The target is a DUF3791 domain-containing protein from Adlercreutzia.

Target sequence: MGFDEEAVTDEQREACAVVVMRTMLEDWCDDTGAPFDDALDAFASSRTYELLFDFSSRQWAEGPDNLRFVWEQEKKNG

Starting nanobody, numbered sequentially along the chain: QVQLQESGGGLVQPGGSLRLSCAASGRPSSILAMSWFRQAPGKEREFVATAGVFGGNTFYADSVQGRFTVSRDNAKNTVYLQMNSLKPEDTAVYYCAIGFFGRSDSNYDYWGQGTQVTVSS

All structures and effects on binding come from a prediction model and are computed, not measured.

## Mutant 1

What do Phe54Leu in CDR2 and Phe100Trp in CDR3 do to the starting nanobody, which has no reliable pose from which to read contacts?

The pair is predicted to improve binding and becomes the template, the best design so far, on which further mutations are made. Leu54 rests against target Tyr49, and Trp100 against target Val18, Met21, Arg22 and Phe36. The broad indole plausibly suits this largely nonpolar patch, though either mutation could be responsible.

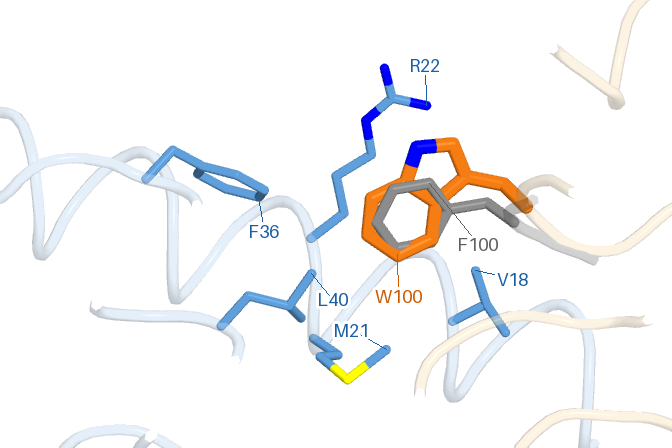
Phe100Trp near target Val18, Met21, Arg22 and Phe36, with the old side chain gray, the new one orange and target residues blue. Throughout, dashed lines are the polar contacts of just the one model drawn; the text follows the consensus of the predictions, so the two can differ.

## Mutant 2

Binder Leu54 touches target Tyr49, while Phe101 lies across target Glu11, Glu14, Ala15 and Val18. What follows from Leu54Val with Phe101Asp?

Predicted affinity is about the same, and the template stays. Asp101 touches only Glu14, a like charge. However, Val54's backbone hydrogen-bonds to Tyr49 and Trp100 reaches target Leu40, which may compensate.

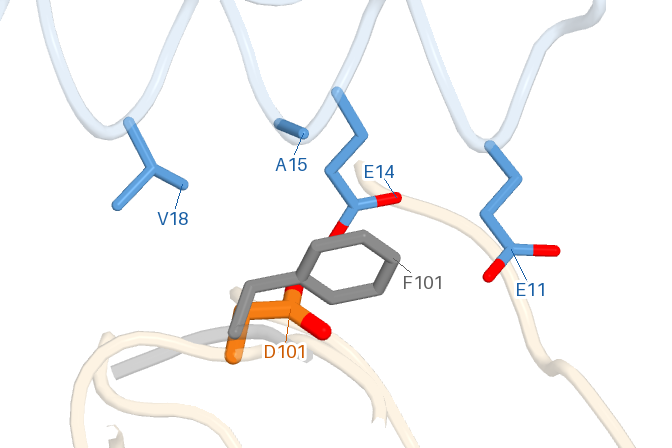
Phe101Asp beside target Glu11, Glu14, Ala15 and Val18.

## Mutant 3

Binder Arg27 forms salt bridges with target Asp37 and Asp41, Arg103 forms one with target Glu11, and Phe101 covers the helix from Glu11 to Val18. How do Arg27Ser, Phe101Ser and Arg103Ser fare?

The predicted effect is strongly negative, and no dependable pose remains. Losing two positive charges and a ring together probably leaves too little to hold this acidic surface.

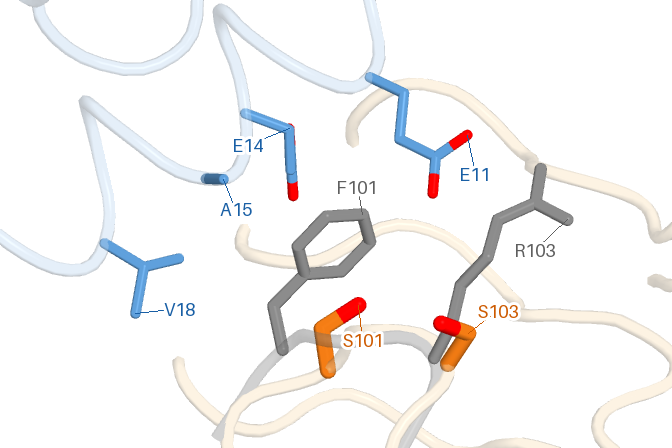
Phe101Ser and Arg103Ser overlaid on the template's pose, near target Glu11, Glu14 and Val18.

## Mutant 4

What happens with Arg27Tyr, Ser30Arg and Arg103Ser, which replace the same two salt-bridging arginines and a serine that grazes target Tyr49?

Predicted binding hardly changes, so the template is kept. Tyr27 finds no lasting contact, while Arg30 and Ser103 only brush target Asp41 and Glu11, respectively. Binder Asn57 gains a hydrogen bond to the backbone of target Phe53, and Trp100 reaches target Leu40. The original salt bridges seem dispensable here, with Phe101 retained and a new arginine nearby.

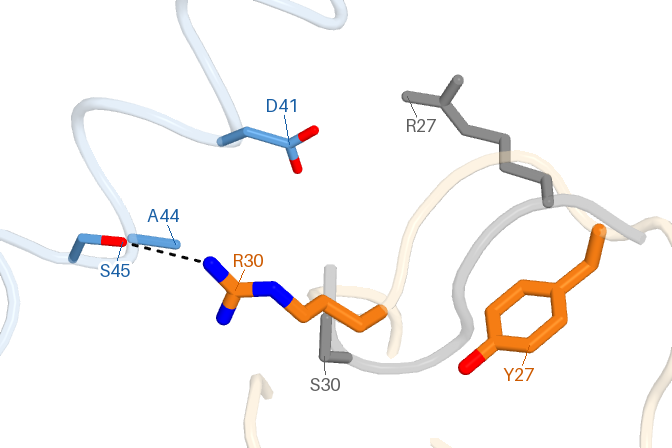
Arg27Tyr and Ser30Arg near target Asp41, Ala44 and Ser45, with the old binder overlaid on the new pose.

## Mutant 5

Binder Ile31 touches target Leu40 and Ala44, Asn57 hydrogen-bonds to target Glu14 and touches Phe55, and Phe59 lies on target Asp10, Glu11 and Glu14. What comes of Ile31Leu, Asn57Phe and Phe59Asn?

They are predicted to impair binding severely, leaving the pose uncertain. Phe57 cannot supply the side-chain hydrogen bond and Asn59 offers less packing surface, so the CDR2 mutations are likelier causes than the conservative one at 31.

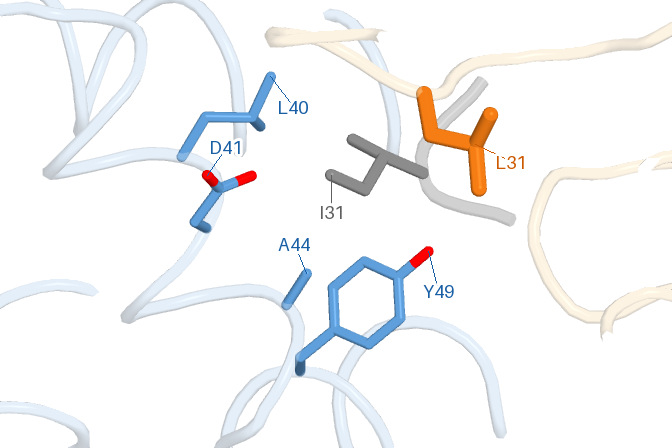
Ile31Leu overlaid on the template's pose, near target Leu40, Ala44 and Tyr49.

## Mutant 6

How does the template respond to Ser29Phe and Asn57Arg, given that Ser29 has no stable contact and Asn57 meets target Glu14 and Phe55?

Predicted affinity is higher, and both mutations carry forward. Arg57 keeps the Phe55 contact and hydrogen-bonds to the backbone of target Phe53, while Phe29 has no consistent partner in this model. A long, positive side chain plausibly suits this acidic neighborhood, but its contribution is not isolated.

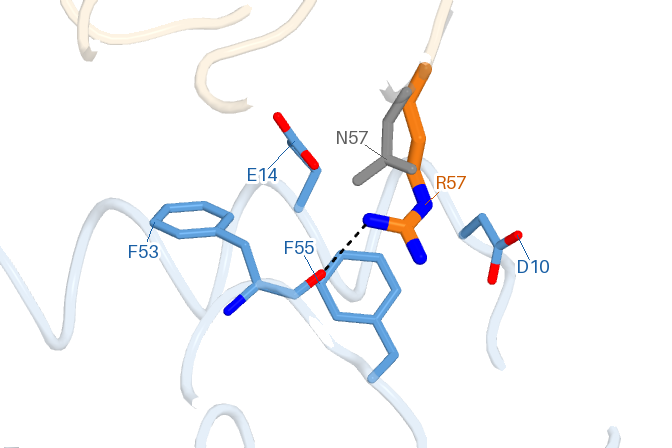
Asn57Arg among target Asp10, Glu14, Phe53 and Phe55.

## Mutant 7

Binder Ile31 now touches target Leu40, Ala44 and Tyr49. Val53 touches target Val18, Tyr49 and Phe53, with a backbone hydrogen bond to Glu14, and Asn107 has no regular partner. What do Ile31Leu, Val53Asn and Asn107Asp change?

The predicted effect is positive, making this the new template. Leu31 adds target Met21 to its contacts, perhaps because its branching better fits the hydrophobic patch. Asn53 trades the Glu14 and Val18 contacts for a hydrogen bond to Tyr49, and Asp107 remains unengaged. Leucine at 31 is evidently acceptable, which further implicates CDR2 in mutant 5.

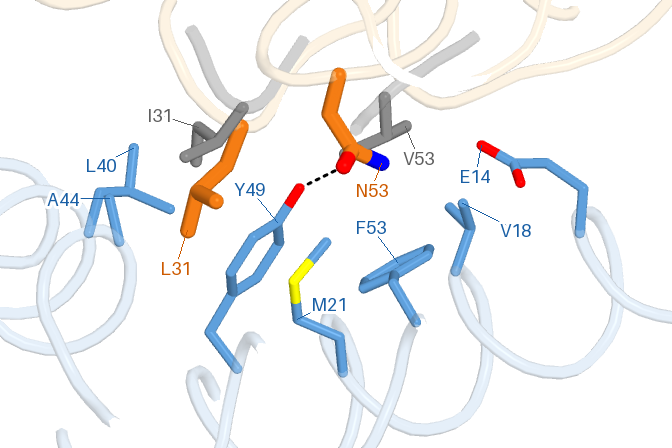
Ile31Leu and Val53Asn near target Met21, Leu40, Tyr49 and Phe53.

## Mutant 8

Binder Pro28 touches target Asp37, Asn53 meets target Tyr49 and Phe53, and Trp100 covers target Val18, Met21, Arg22 and Phe36. What is expected of Pro28Arg, Asn53Trp and Trp100Glu?

Predicted affinity is far lower, with no credible pose, so the template stands. Glutamate would put a charge on a mostly nonpolar patch, and tryptophan may be too bulky at 53.

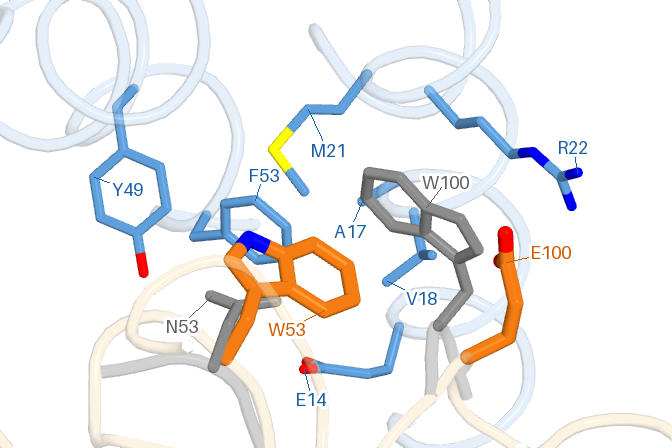
Asn53Trp and Trp100Glu overlaid on the template's pose, near target Val18, Met21, Tyr49 and Phe53.

## Mutant 9

Binder Leu31 and Trp100 both touch target Met21, and between them also cover Val18, Arg22, Phe36, Leu40, Ala44 and Tyr49. What do Leu31Ala and Trp100Ala do?

The model predicts badly impaired binding and cannot place the nanobody reliably. Two methyl groups presumably leave much of this hydrophobic surface uncovered.

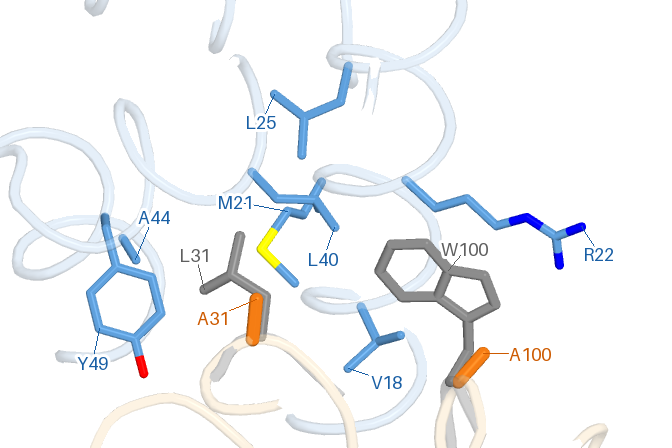
Leu31Ala and Trp100Ala overlaid on the template's pose, near target Val18, Met21, Leu40 and Tyr49.

## Mutant 10

What about Arg27Phe and Phe101Val, where Arg27 pairs with target Asp37 and Phe101 spans target Glu11, Glu14, Ala15 and Val18?

A large negative effect is predicted, and the pose becomes unreliable. Each position was replaced without evident cost in mutants 2 and 4, so the trouble may be losing both contacts together, as in mutant 3, or valine's particular shape.

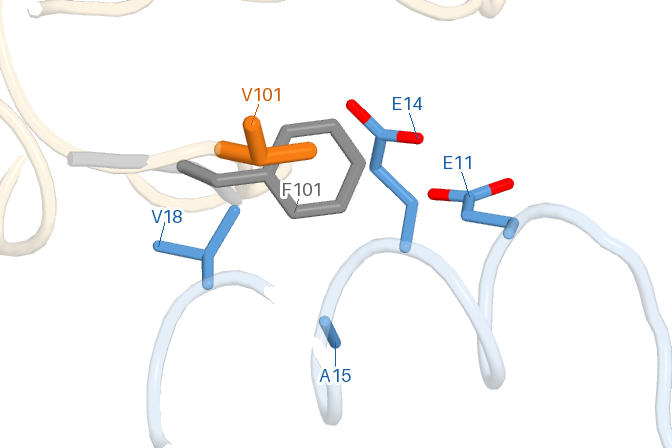
Phe101Val overlaid on the template's pose, near target Glu11, Glu14, Ala15 and Val18.

## Mutant 11

Binder Arg57 engages target Phe53 and Phe55, and Trp100 sits on target Val18, Met21, Arg22 and Phe36. How do the reversions Arg57Asn and Trp100Phe compare?

Predicted affinity is much lower, and they are not kept. Yet a pose persists: Phe100 touches the same four residues, Asn57 swaps the Phe53 hydrogen bond for one to target Glu14, and Arg27 gains a salt bridge to target Asp41. These contacts explain little of the drop, though the smaller ring and lost charge may matter.

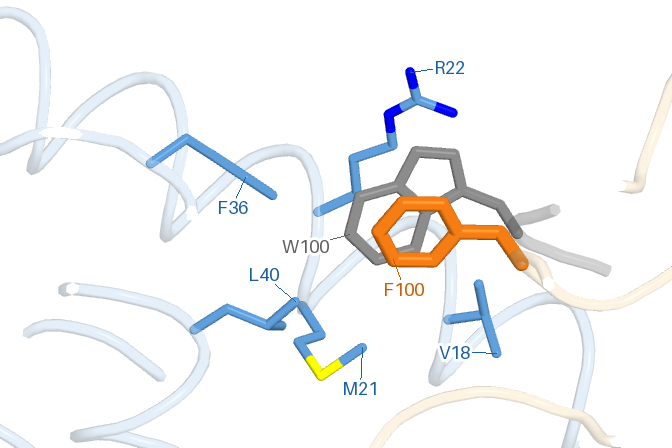
Trp100Phe against target Val18, Met21, Arg22 and Phe36.

## Mutant 12

Binder Pro28 touches target Asp37, Leu54 touches target Tyr49, and Asp105 has no persistent contact. What results from Pro28Ile, Leu54Gly and Asp105Glu?

The trio is predicted to improve binding and becomes the template. Gly54's backbone hydrogen-bonds to target Glu14, Ile28 skims target Asp41, and Glu105 stays free. Binder Arg27 gains salt bridges to target Asp38 and Asp41, while Asn53 loses its earlier Tyr49 contacts. Adding glycine and removing proline may let both loops settle differently.

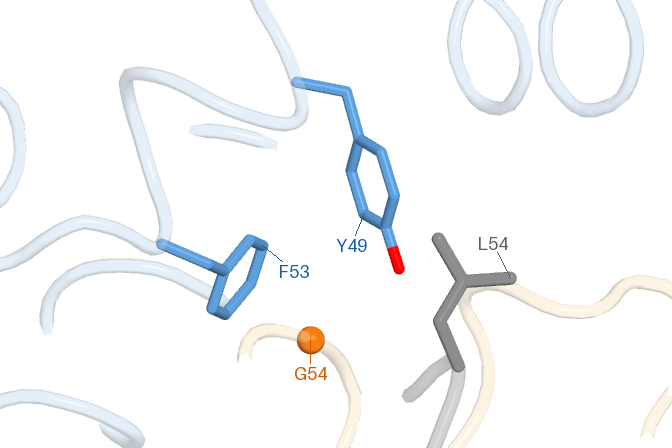
Leu54Gly near target Tyr49 and Phe53, with the old binder overlaid on the new pose.

## Mutant 13

Binder Gly54 bonds to target Glu14, Trp100's patch now includes target Leu40, and Phe101 still covers target Glu11 to Val18. What do Gly54Phe, Trp100Val and Phe101Leu bring?

Predicted affinity falls sharply, no clear pose emerges, and the template stays. Smaller aliphatic side chains probably cannot replace both CDR3 rings, and Phe54 may crowd the CDR2 loop.

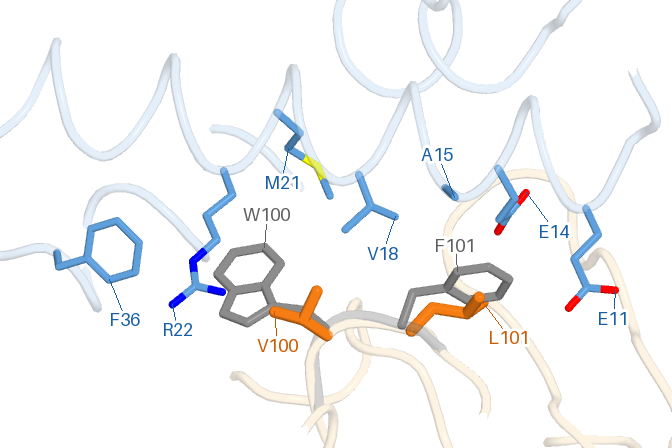
Trp100Val and Phe101Leu overlaid on the template's pose, near target Glu14, Val18, Met21 and Phe36.

## Mutant 14

Binder Trp100 and Phe101 meet at target Val18, with Phe101 also touching Glu11 and Glu14. How do Trp100Tyr and Phe101Lys perform?

They are predicted to impair binding greatly, with no trustworthy pose. Lysine might be expected to suit the glutamates, but charge apparently does not make up for the packing lost across the two positions.

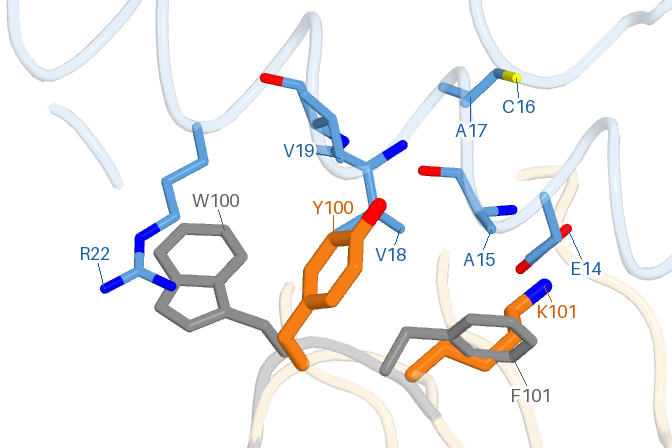
Trp100Tyr and Phe101Lys overlaid on the template's pose, near target Glu14, Ala15, Val18 and Arg22.

## Mutant 15

Binder Leu31 touches target Met21, Leu40, Ala44 and Tyr49, while Gly54 and Phe101 both contact target Glu14. What is the effect of Leu31Ile, Gly54Arg and Phe101Pro?

The predicted effect is heavily negative, and the placement is uncertain. Ile31 served in earlier templates, so suspicion falls on proline constraining CDR3 or arginine crowding CDR2.

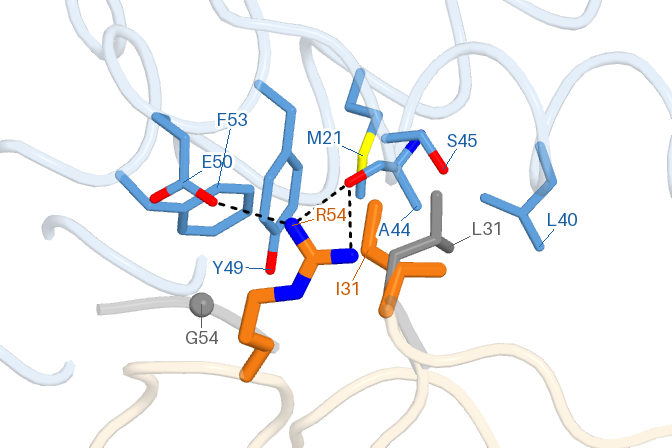
Leu31Ile and Gly54Arg near target Met21, Leu40, Tyr49 and Phe53.

## Mutant 16

With Leu31 in that same patch and Phe59 on target Asp10, Glu11 and Glu14, what do Leu31Tyr and Phe59Gly do?

Predicted affinity drops steeply, without a convincing pose. Tyrosine may overfill the space at 31, while glycine removes all side-chain packing at 59.

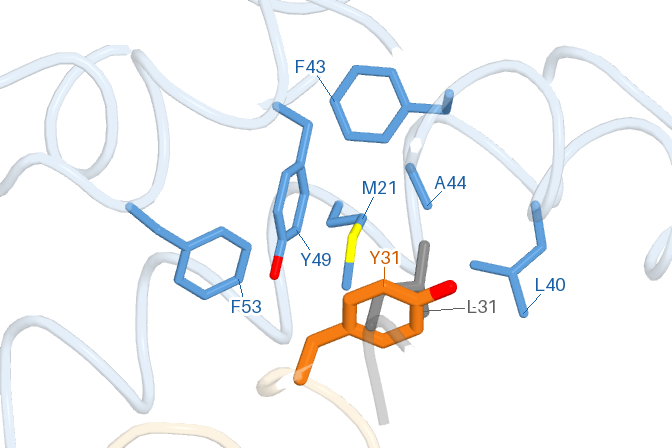
Leu31Tyr among target Met21, Leu40, Ala44 and Tyr49.

## What the target wants

Mutant 12 is the best design overall, with a confidently modelled interface and far higher predicted affinity than the start.

Its sequence: QVQLQESGGGLVQPGGSLRLSCAASGRIFSLLAMSWFRQAPGKEREFVATAGNGGGRTFYADSVQGRFTVSRDNAKNTVYLQMNSLKPEDTAVYYCAIGWFGRSESDYDYWGQGTQVTVSS

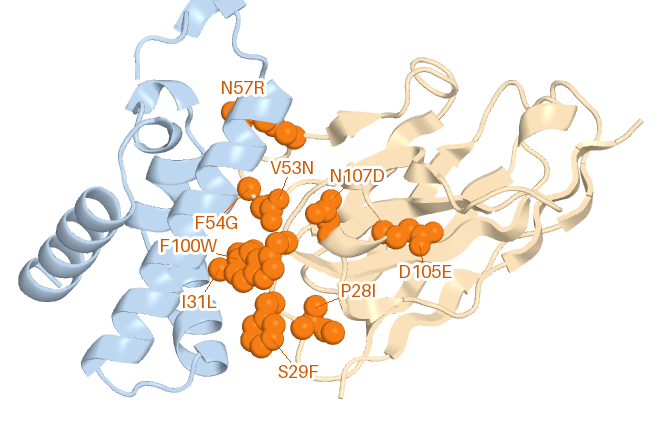
The final complex, with the target pale blue, the binder pale orange and side chains that differ from the start as orange spheres.

The predictions favor hydrophobic packing bordered by positive charge, although every mutant combines mutations and individual roles are inferred. Binder Trp100 and Leu31 cover the nonpolar surface around target Met21 and Leu40, where a large indole and a medium aliphatic side chain fare best. Phenylalanines at 59 and 101 lie along the helix carrying target Glu11 and Glu14, and in the final model Phe29 also packs against target Asp37, Leu40 and Asp41.

Compact residues are favored at binder 53 and 54, whose backbones hydrogen-bond to target Glu14. Arg57 pairs with Glu14 too, while engaging target Phe53 and Phe55. Arg27 bridges to target Asp38 and Asp41 and Arg103 to target Glu11, though these two appear more replaceable.

The predictions argue against shrinking or charging position 100, removing the ring at 59, adding bulk at 31, 53 or 54, and giving up Phe101 together with other interface anchors.